# A minibinder along a strand edge of a DUF2147 protein

The surface covered by our binder consisted of an exposed strand, a greasy turn leading into it, and several positively charged side chains nearby. It belonged to a DUF2147 domain-containing protein from Methylobacterium.

Target sequence: MHRVMIALLALTMPALAEPKLDPSGTWLTPGGDAHIRISRCGGGYCGTVAKILTGETRDVNNPDPALRGRSLVGVALSSDMHPTLEGWEGSLYNFRDGKTYTGKLAMKSQNALELAGCVLGGLICKRQVWSRVN

Starting minibinder, 89 residues: MVNADYEKHPDGSVKLIIKEEDMERARFIVTVRPVLDGDPNVKKRRIIIKADEGVLMNAVVPGYTEDEIVSTIEDFDPNAKVILGPPEQ

The predicted pose of the binder on its target:
């Protein structure tokens, strides 16, 4: 079997050998104002508000006036984060400004999640880092 | 002051990446000018983004009207000052 072992130096083809960092869990926003739960859904990931720590607790900036009275807890920030080569991409609702961005997520470490929202065809982006709660 | 990052893409384009806390604390001046070279049916705009430390970006974008660029920038960073400049030579 020594000849197959040389071909299996592709064992170092690491797509299966090293587990990817998993964004599932609860994350703290950089202002310290909310916990966001990320969990698997639909072949990718979903994000929902788990807890509001400070500030407004209602969805007051929602573009739909009928939704502005609802509690932020349980609101979906994303339901379509799909895998990419560098992480995940999808729509991100920001309940603090009421806008939806094309968002990119990347794991910087097991406990650090980078998010970027971009405009003008991706020319200009703003970035934040969320820290893991659990 | 502003620690801007840039992401270079394989097609040679450059993306400006700014930490959100820097956008809240710093004031950006964005100049938008028509570019009158090439095909006159293709509307091009030069966007120059400046902060206290100097020019952070100077890029030409096609496919947007001035109104679209202004409203997009103002929505993206309400603290930014957007200036419409004269056409380029």
């Amino acid at each position: 079997m020594h000849r197959v072992m040389i071909a299996l130096l592709a064992l170092t083809m690491p797509a299966l050998a090293e587990p990817k960092l998993d964004p599932s869990g609860t994350w703290l926003t950089p202002g310290g104002d909310a916990h966001i739960r990320i969990s698997r859904c639909g072949g990718g990931y979903c994000g929902t508000v788990a807890k509001i720590l400070t500030g407004e607790t209602r969805d007051v900036n929602n573009p739909d006036p009928a939704l502005r009275g609802r509690s932020l807890v349980g609101v979906a920030l994303s339901s379509d984060m799909h895998p990419t080569l560098e992480g995940w991409e999808g729509s991100l609702y920001n309940f603090r400004d009421g806008k939806t961005y094309t968002g990119k997520l990347a794991m910087k470490s097991q406990n650090a999640l980078e998010l970027a929202g971009c405009v003008l065809g991706g020319l200009i982006c703003k970035r934040q880092v969320w820290s893991r709660v659990n | 002051m502003v620690n801007a990052d840039y992401e270079k893409h394989p097609d040679g384009s450059v993306k400006l990446i700014i930490k959100e806390e820097d956008m809240e604390r710093a004031r950006f001046i964005v100049t938008v000018r028509p570019v009158l070279d090439g095909d006159p049916n293709v509307k091009k705009r030069r966007i120059i983004i400046k902060a206290d430390e100097g020019v952070l970006m100077n890029a030409v974008v096609p496919g947007y009207t001035e109104d679209e660029i202004v409203s997009t920038i103002e929505d993206f960073d309400p603290n930014a000052k957007v200036i419409l400049g004269p056409p380029e030579q």

All structures and outcomes were computed, not measured, and reflected a structure prediction model's assessment of each variant's interface.

At the start, the binder's second strand paired with the target's backbone from Leu123 to Arg127, while its second helix lay across target Tyr101, Val119 and Leu120. Each design was made from the best one so far, the incumbent, and compared with it computationally.

## 1. I18Y, K19A and F76A

With I18Y, K19A and F76A together, the design ranked far lower than the start. Binder Phe76, on the second helix, had nestled among target Tyr101, Val119 and Ile124 through Lys126. Alanine probably left a hollow there, but the model found no reliable pose, and the two second-strand substitutions may have contributed.

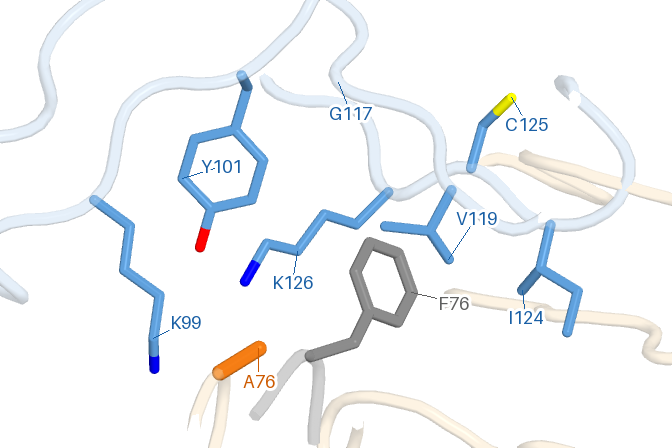
F76A laid onto the earlier pose near target Tyr101, Val119 and Ile124, with the old side chain gray, the new one orange and target residues blue. Each close-up shows one of several predicted models, with close polar atoms joined by dashes; the text follows the consensus of the predictions, so the two can differ.

## 2. K15T

K15T alone reduced predicted binding. Lys15, on the binder's second strand, had rested against target Gly122 and Cys125, close to the like charge of target Lys104. Threonine removed that charge, yet the binder could not be placed with confidence, so the contacts left the loss unexplained.

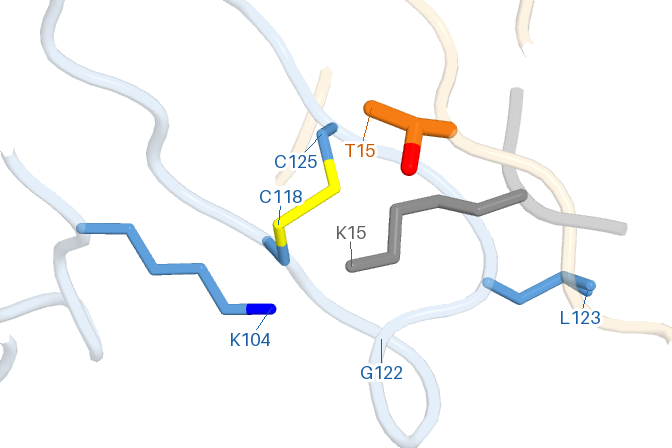
K15T laid onto the earlier pose, beside target Lys104, Gly122 and Cys125.

## 3. D75Y

D75Y was predicted to destabilize the complex severely. Asp75, in the binder's second helix, had leaned on target Lys99 and made a backbone hydrogen bond to it. No dependable pose emerged, but a bulky neutral ring plausibly suited that lysine less well than a small acid.

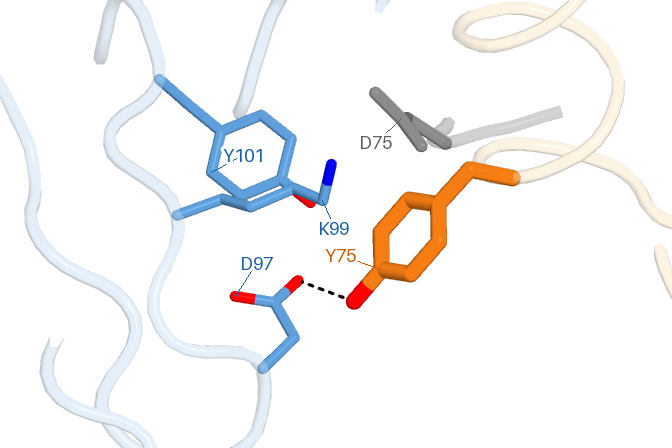
D75Y with target Asp97, Lys99 and Tyr101.

## 4. D5Q, M57V and T72Y

The combination of D5Q, M57V and T72Y ranked lower. Binder Asp5, on the first strand, had formed a salt bridge with target Arg127; Met57, on the fifth, had touched target Leu123; and helical Thr72 had met target Val119 and Leu120. Lost charge, shorter reach or added bulk could each have mattered, and the new pose was uncertain.

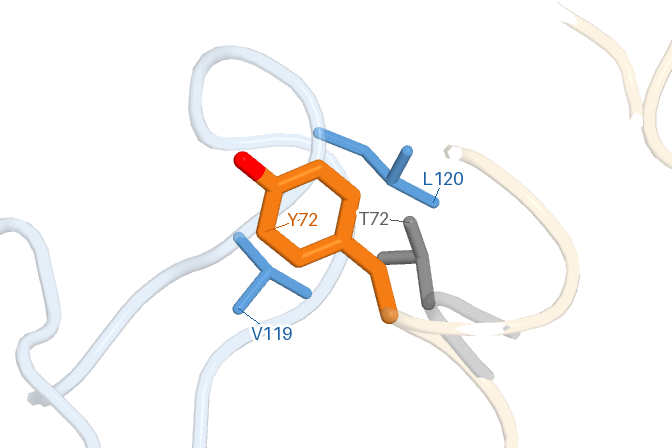
T72Y with target Val119 and Leu120.

## 5. Y64I

Predicted affinity was lower with Y64I. From a binder loop, Tyr64 had covered target Leu120 and hydrogen-bonded to the backbone of target Gly121. Isoleucine offered neither ring nor hydroxyl, and without a trustworthy pose this design could not tell us which was missed.

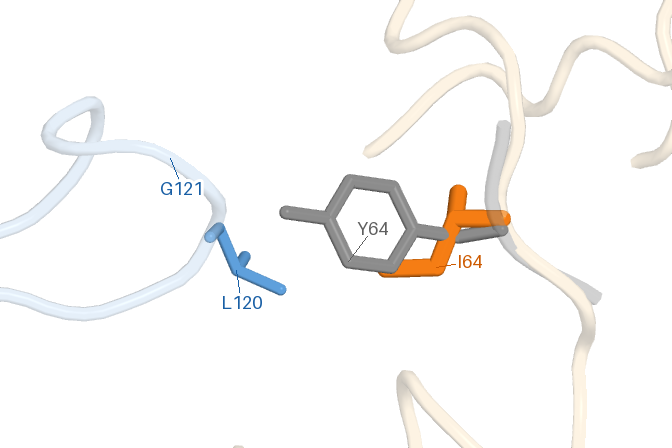
Y64I with target Leu120 and Gly121.

## 6. Y64F

Y64F left predicted binding essentially unchanged, so the start remained the incumbent. Phenylalanine gave up the hydrogen bond to target Gly121 but stayed against target Leu120, which binder Ile69 and Ile73 now also reached. Set beside isoleucine, this suggested that the broad ring mattered more than the hydroxyl.

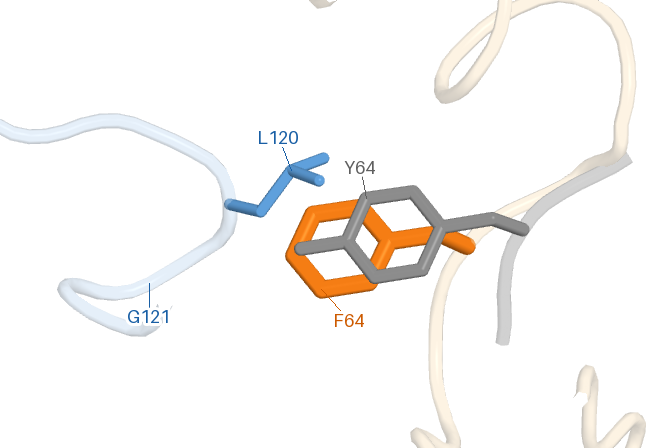
Y64F with target Leu120 and Gly121.

## 7. K19D

K19D improved predicted binding, and this design became the incumbent. Lys19, on the binder's second strand, had only grazed target Arg127, whereas aspartate formed a salt bridge with it. Binder Ile17 also gained contact with target Cys125, and binder Ile69 with target Leu120. An opposite charge beside the arginine likely helped fasten the paired strands.

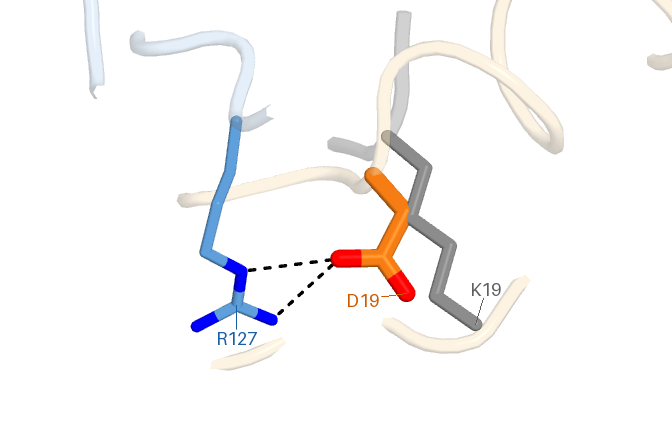
K19D with target Arg127.

## 8. I18E

By the model, I18E made the design less likely to bind. Binder Ile18 had made backbone hydrogen bonds with target Cys125 and Arg127. Glutamate instead lay against target Lys126 in a shifted pose, and binder Asp5 lost its salt bridge to target Arg127. A nearby lysine was apparently not enough to make an acid useful within the strand pairing.

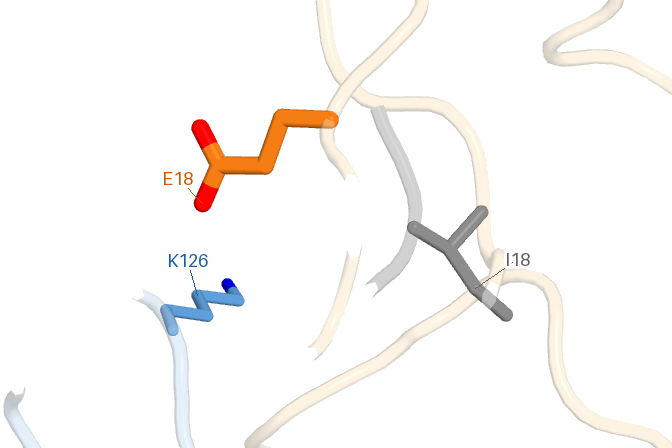
I18E beside target Lys126, with the old binder laid onto the new pose.

## 9. I18W, M23Q and Y64N

Predicted binding fell sharply with I18W, M23Q and Y64N. Binder Ile18 had paired with the target strand, Met23 in the first helix had touched target Lys126, and Tyr64 had covered target Leu120. The model settled on no convincing arrangement. Losing the loop's ring echoed design 5, but no substitution could be singled out.

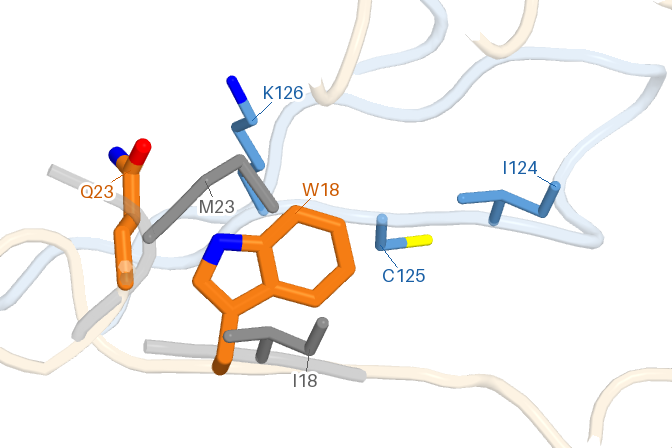
I18W and M23Q with target Ile124, Cys125 and Lys126.

## 10. K15T

K15T, now made alongside Asp19, ranked far higher and was carried forward. Threonine removed the positive charge near target Lys104 and hydrogen-bonded to the backbone of target Gly122. Binder Leu16 and Ile47 also gained contacts with target Ile124 and Leu123, respectively.

Recall that the same substitution ranked lower in design 2, where the only difference was lysine at binder position 19. Perhaps the Asp19 salt bridge held the strand where threonine could make its hydrogen bond.

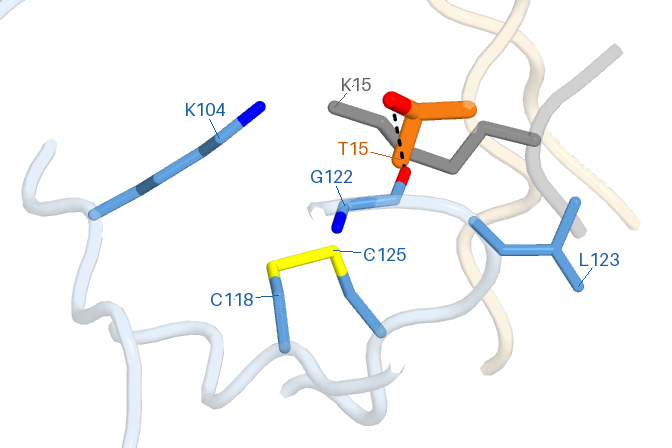
K15T with target Lys104, Gly122 and Leu123.

## 11. I18D, E20W and I47T

Together, I18D, E20W and I47T were predicted to destabilize the complex greatly. Binder Ile18 and Glu20 had paired with the target's backbone, Glu20 had also bonded to target Gln128, and Ile47 had touched target Leu123. None of the replacements held a steady contact. The binder shifted, with its Val14 now pairing with target Leu123, which suggested a poorer alignment of the strands.

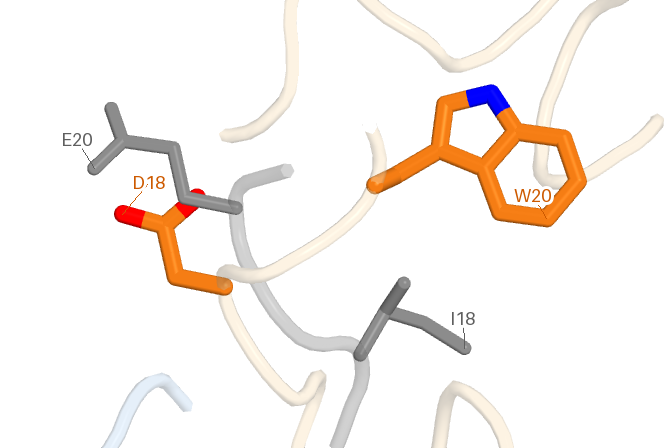
I18D and E20W, with the old binder laid onto the new pose and no target residue close enough to draw.

## 12. V14A, V61K and D77M

Predicted affinity was higher with V14A, V61K and D77M, and all three entered the incumbent. On the binder's fifth strand, Lys61 kept valine's contact with target Leu123 and added a hydrogen bond to the backbone of target Leu120. In a binder loop, Met77 reached target Ile124, where aspartate had made no lasting contact. Binder position 14 stayed peripheral.

Either new contact could have outweighed the losses elsewhere, which included a salt bridge between binder Glu7 and target Lys104.

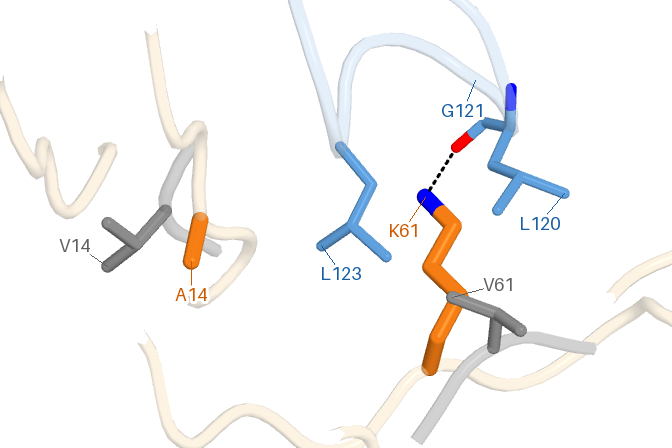
V61K and V14A with target Leu120, Gly121 and Leu123.

## 13. I17Q

I17Q ranked about level with the incumbent and was not kept. Glutamine lay against target Cys125 and Arg127, as isoleucine had. This spot on the binder's second strand seemed able to accept a polar side chain that covered the same ground.

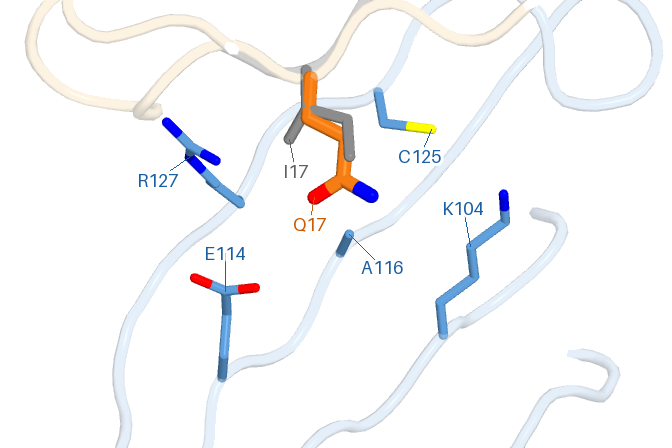
I17Q with target Lys104, Cys125 and Arg127.

## 14. D19K

With D19K, the design was far less likely to bind, by the model. Restoring lysine removed the binder's Asp19 salt bridge to target Arg127, and no reliable pose remained. The substitutions acquired since design 7 evidently could not make up for that charge reversal.

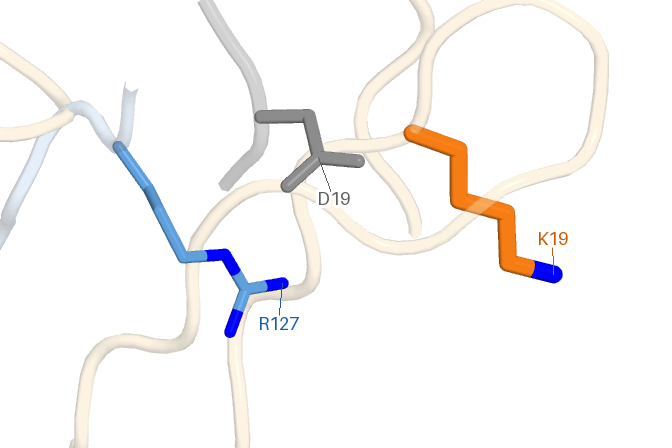
D19K laid onto the earlier pose, beside target Arg127.

## 15. T15Q, M23D and F76R

The design carrying T15Q, M23D and F76R ranked far lower. Binder Thr15 had bonded to target Gly122, Met23 had met target Lys126, and Phe76 had filled the patch around target Val119. Arginine would bring positive charge to a greasy site flanked by lysines, a plausible cost, although the pose was unresolved and the other substitutions shared suspicion.

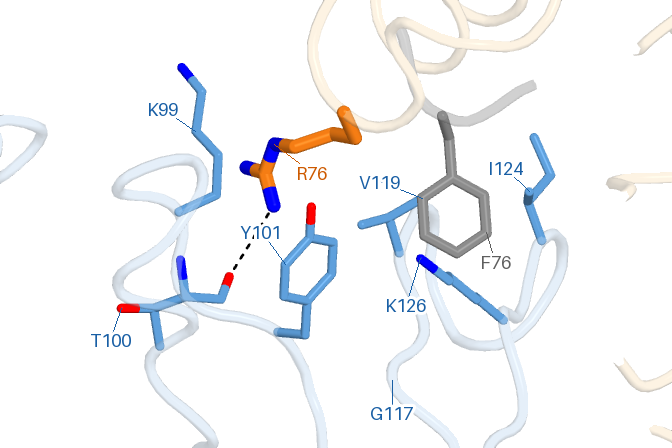
F76R with target Lys99, Tyr101, Val119, Ile124 and Lys126.

## 16. A59S

Predicted binding was about the same with A59S, and the incumbent stood. Both alanine and serine, on the binder's fifth strand, merely brushed target Leu123, so a hydroxyl presumably had little to add or disturb.

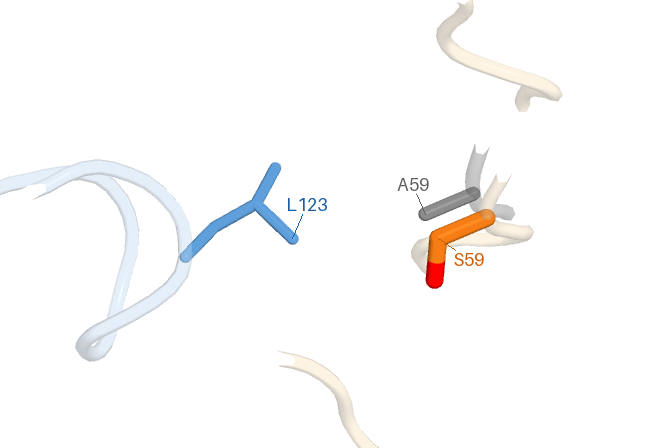
A59S with target Leu123.

## 17. Y64F

Y64F, made on the current incumbent, left predicted affinity about where it was and was not adopted. Once more the binder's ring stayed on target Leu120 while the hydrogen bond to target Gly121 disappeared. The hydroxyl thus looked dispensable in both backgrounds.

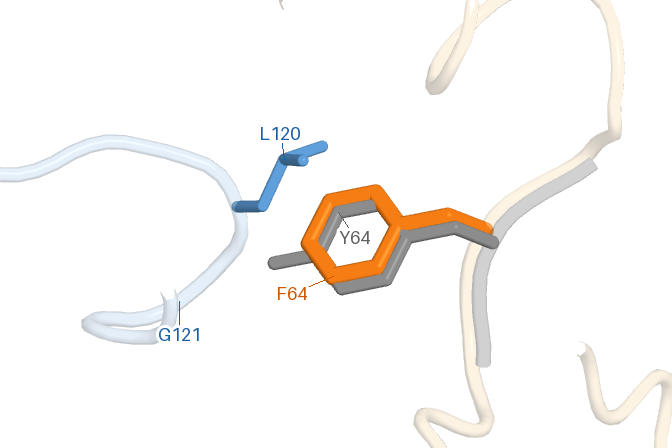
Y64F beside target Leu120 and Gly121.

## 18. I47L

I47L produced no real change in rank, so isoleucine stayed. On the binder's fourth strand, leucine pressed against target Leu123, which isoleucine by then only skimmed. Meanwhile binder Ile73 lost touch with target Leu120 and Ile124, and the two effects may have cancelled.

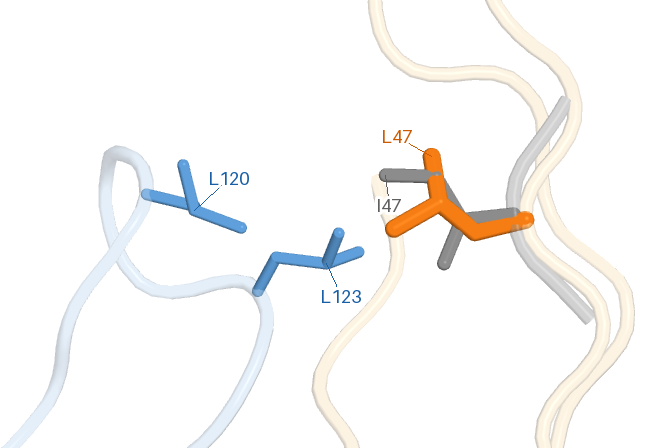
I47L with target Leu120 and Leu123.

## 19. M57L, G63S and D75K

M57L, G63S and D75K together greatly reduced predicted binding. Binder Leu57 preserved methionine's contact with target Leu123, and loop position 63 had no consistent partner before or after. Binder Asp75, however, had by then formed a salt bridge with target Lys99, and lysine put a like charge in its place. That repulsion was the likeliest cause, though it was never tested alone.

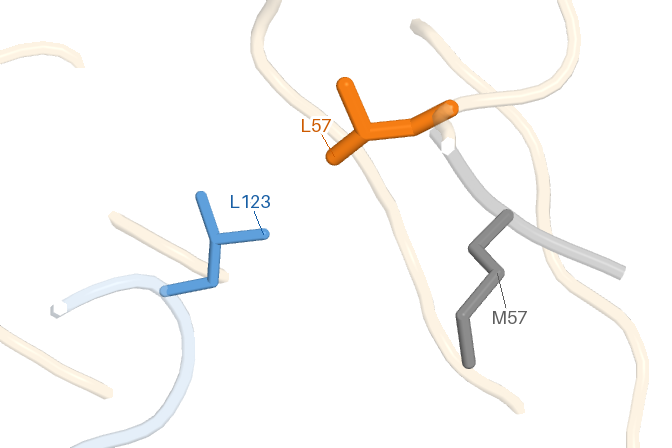
M57L beside target Leu123, with the old binder laid onto the new pose.

## What this target wants from a binder

The best overall was design 12, carrying V14A, K15T, K19D, V61K and D77M. It ranked far higher than the start, and its interface was predicted with confidence.

Final sequence: MVNADYEKHPDGSATLIIDEEDMERARFIVTVRPVLDGDPNVKKRRIIIKADEGVLMNAVKPGYTEDEIVSTIEDFMPNAKVILGPPEQ

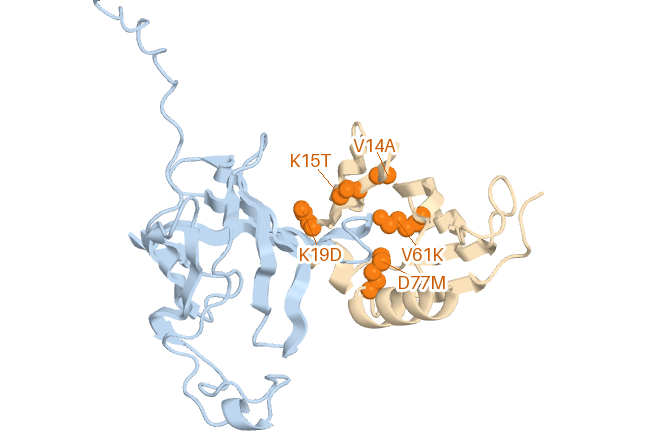
The whole final complex, with the target pale blue, the binder pale orange and side chains that differ from the start as orange spheres.

The predictions favored backbone pairing from binder Leu16, Ile18 and Glu20 to the target's strand edge, supported by acids facing its positive residues: binder Asp5 and Asp19 at target Arg127, and binder Asp75 at target Lys99. Threonine was favored at binder position 15, but only with Asp19 present.

Over the target's greasy surface, they favored binder Phe76 and an aromatic ring at binder position 64, with or without its hydroxyl. Binder Met57, Lys61 and Met77 covered target Leu123 and Ile124, although the evidence for these, as for Asp5 and Phe76, came only from combined substitutions. Binder positions 17, 47 and 59 tolerated the alternatives tried.

What the predictions argued against, on the binder, was lysine at 19, giving up the acid at 75, an acid at 18, and losing the ring at 64 or 76.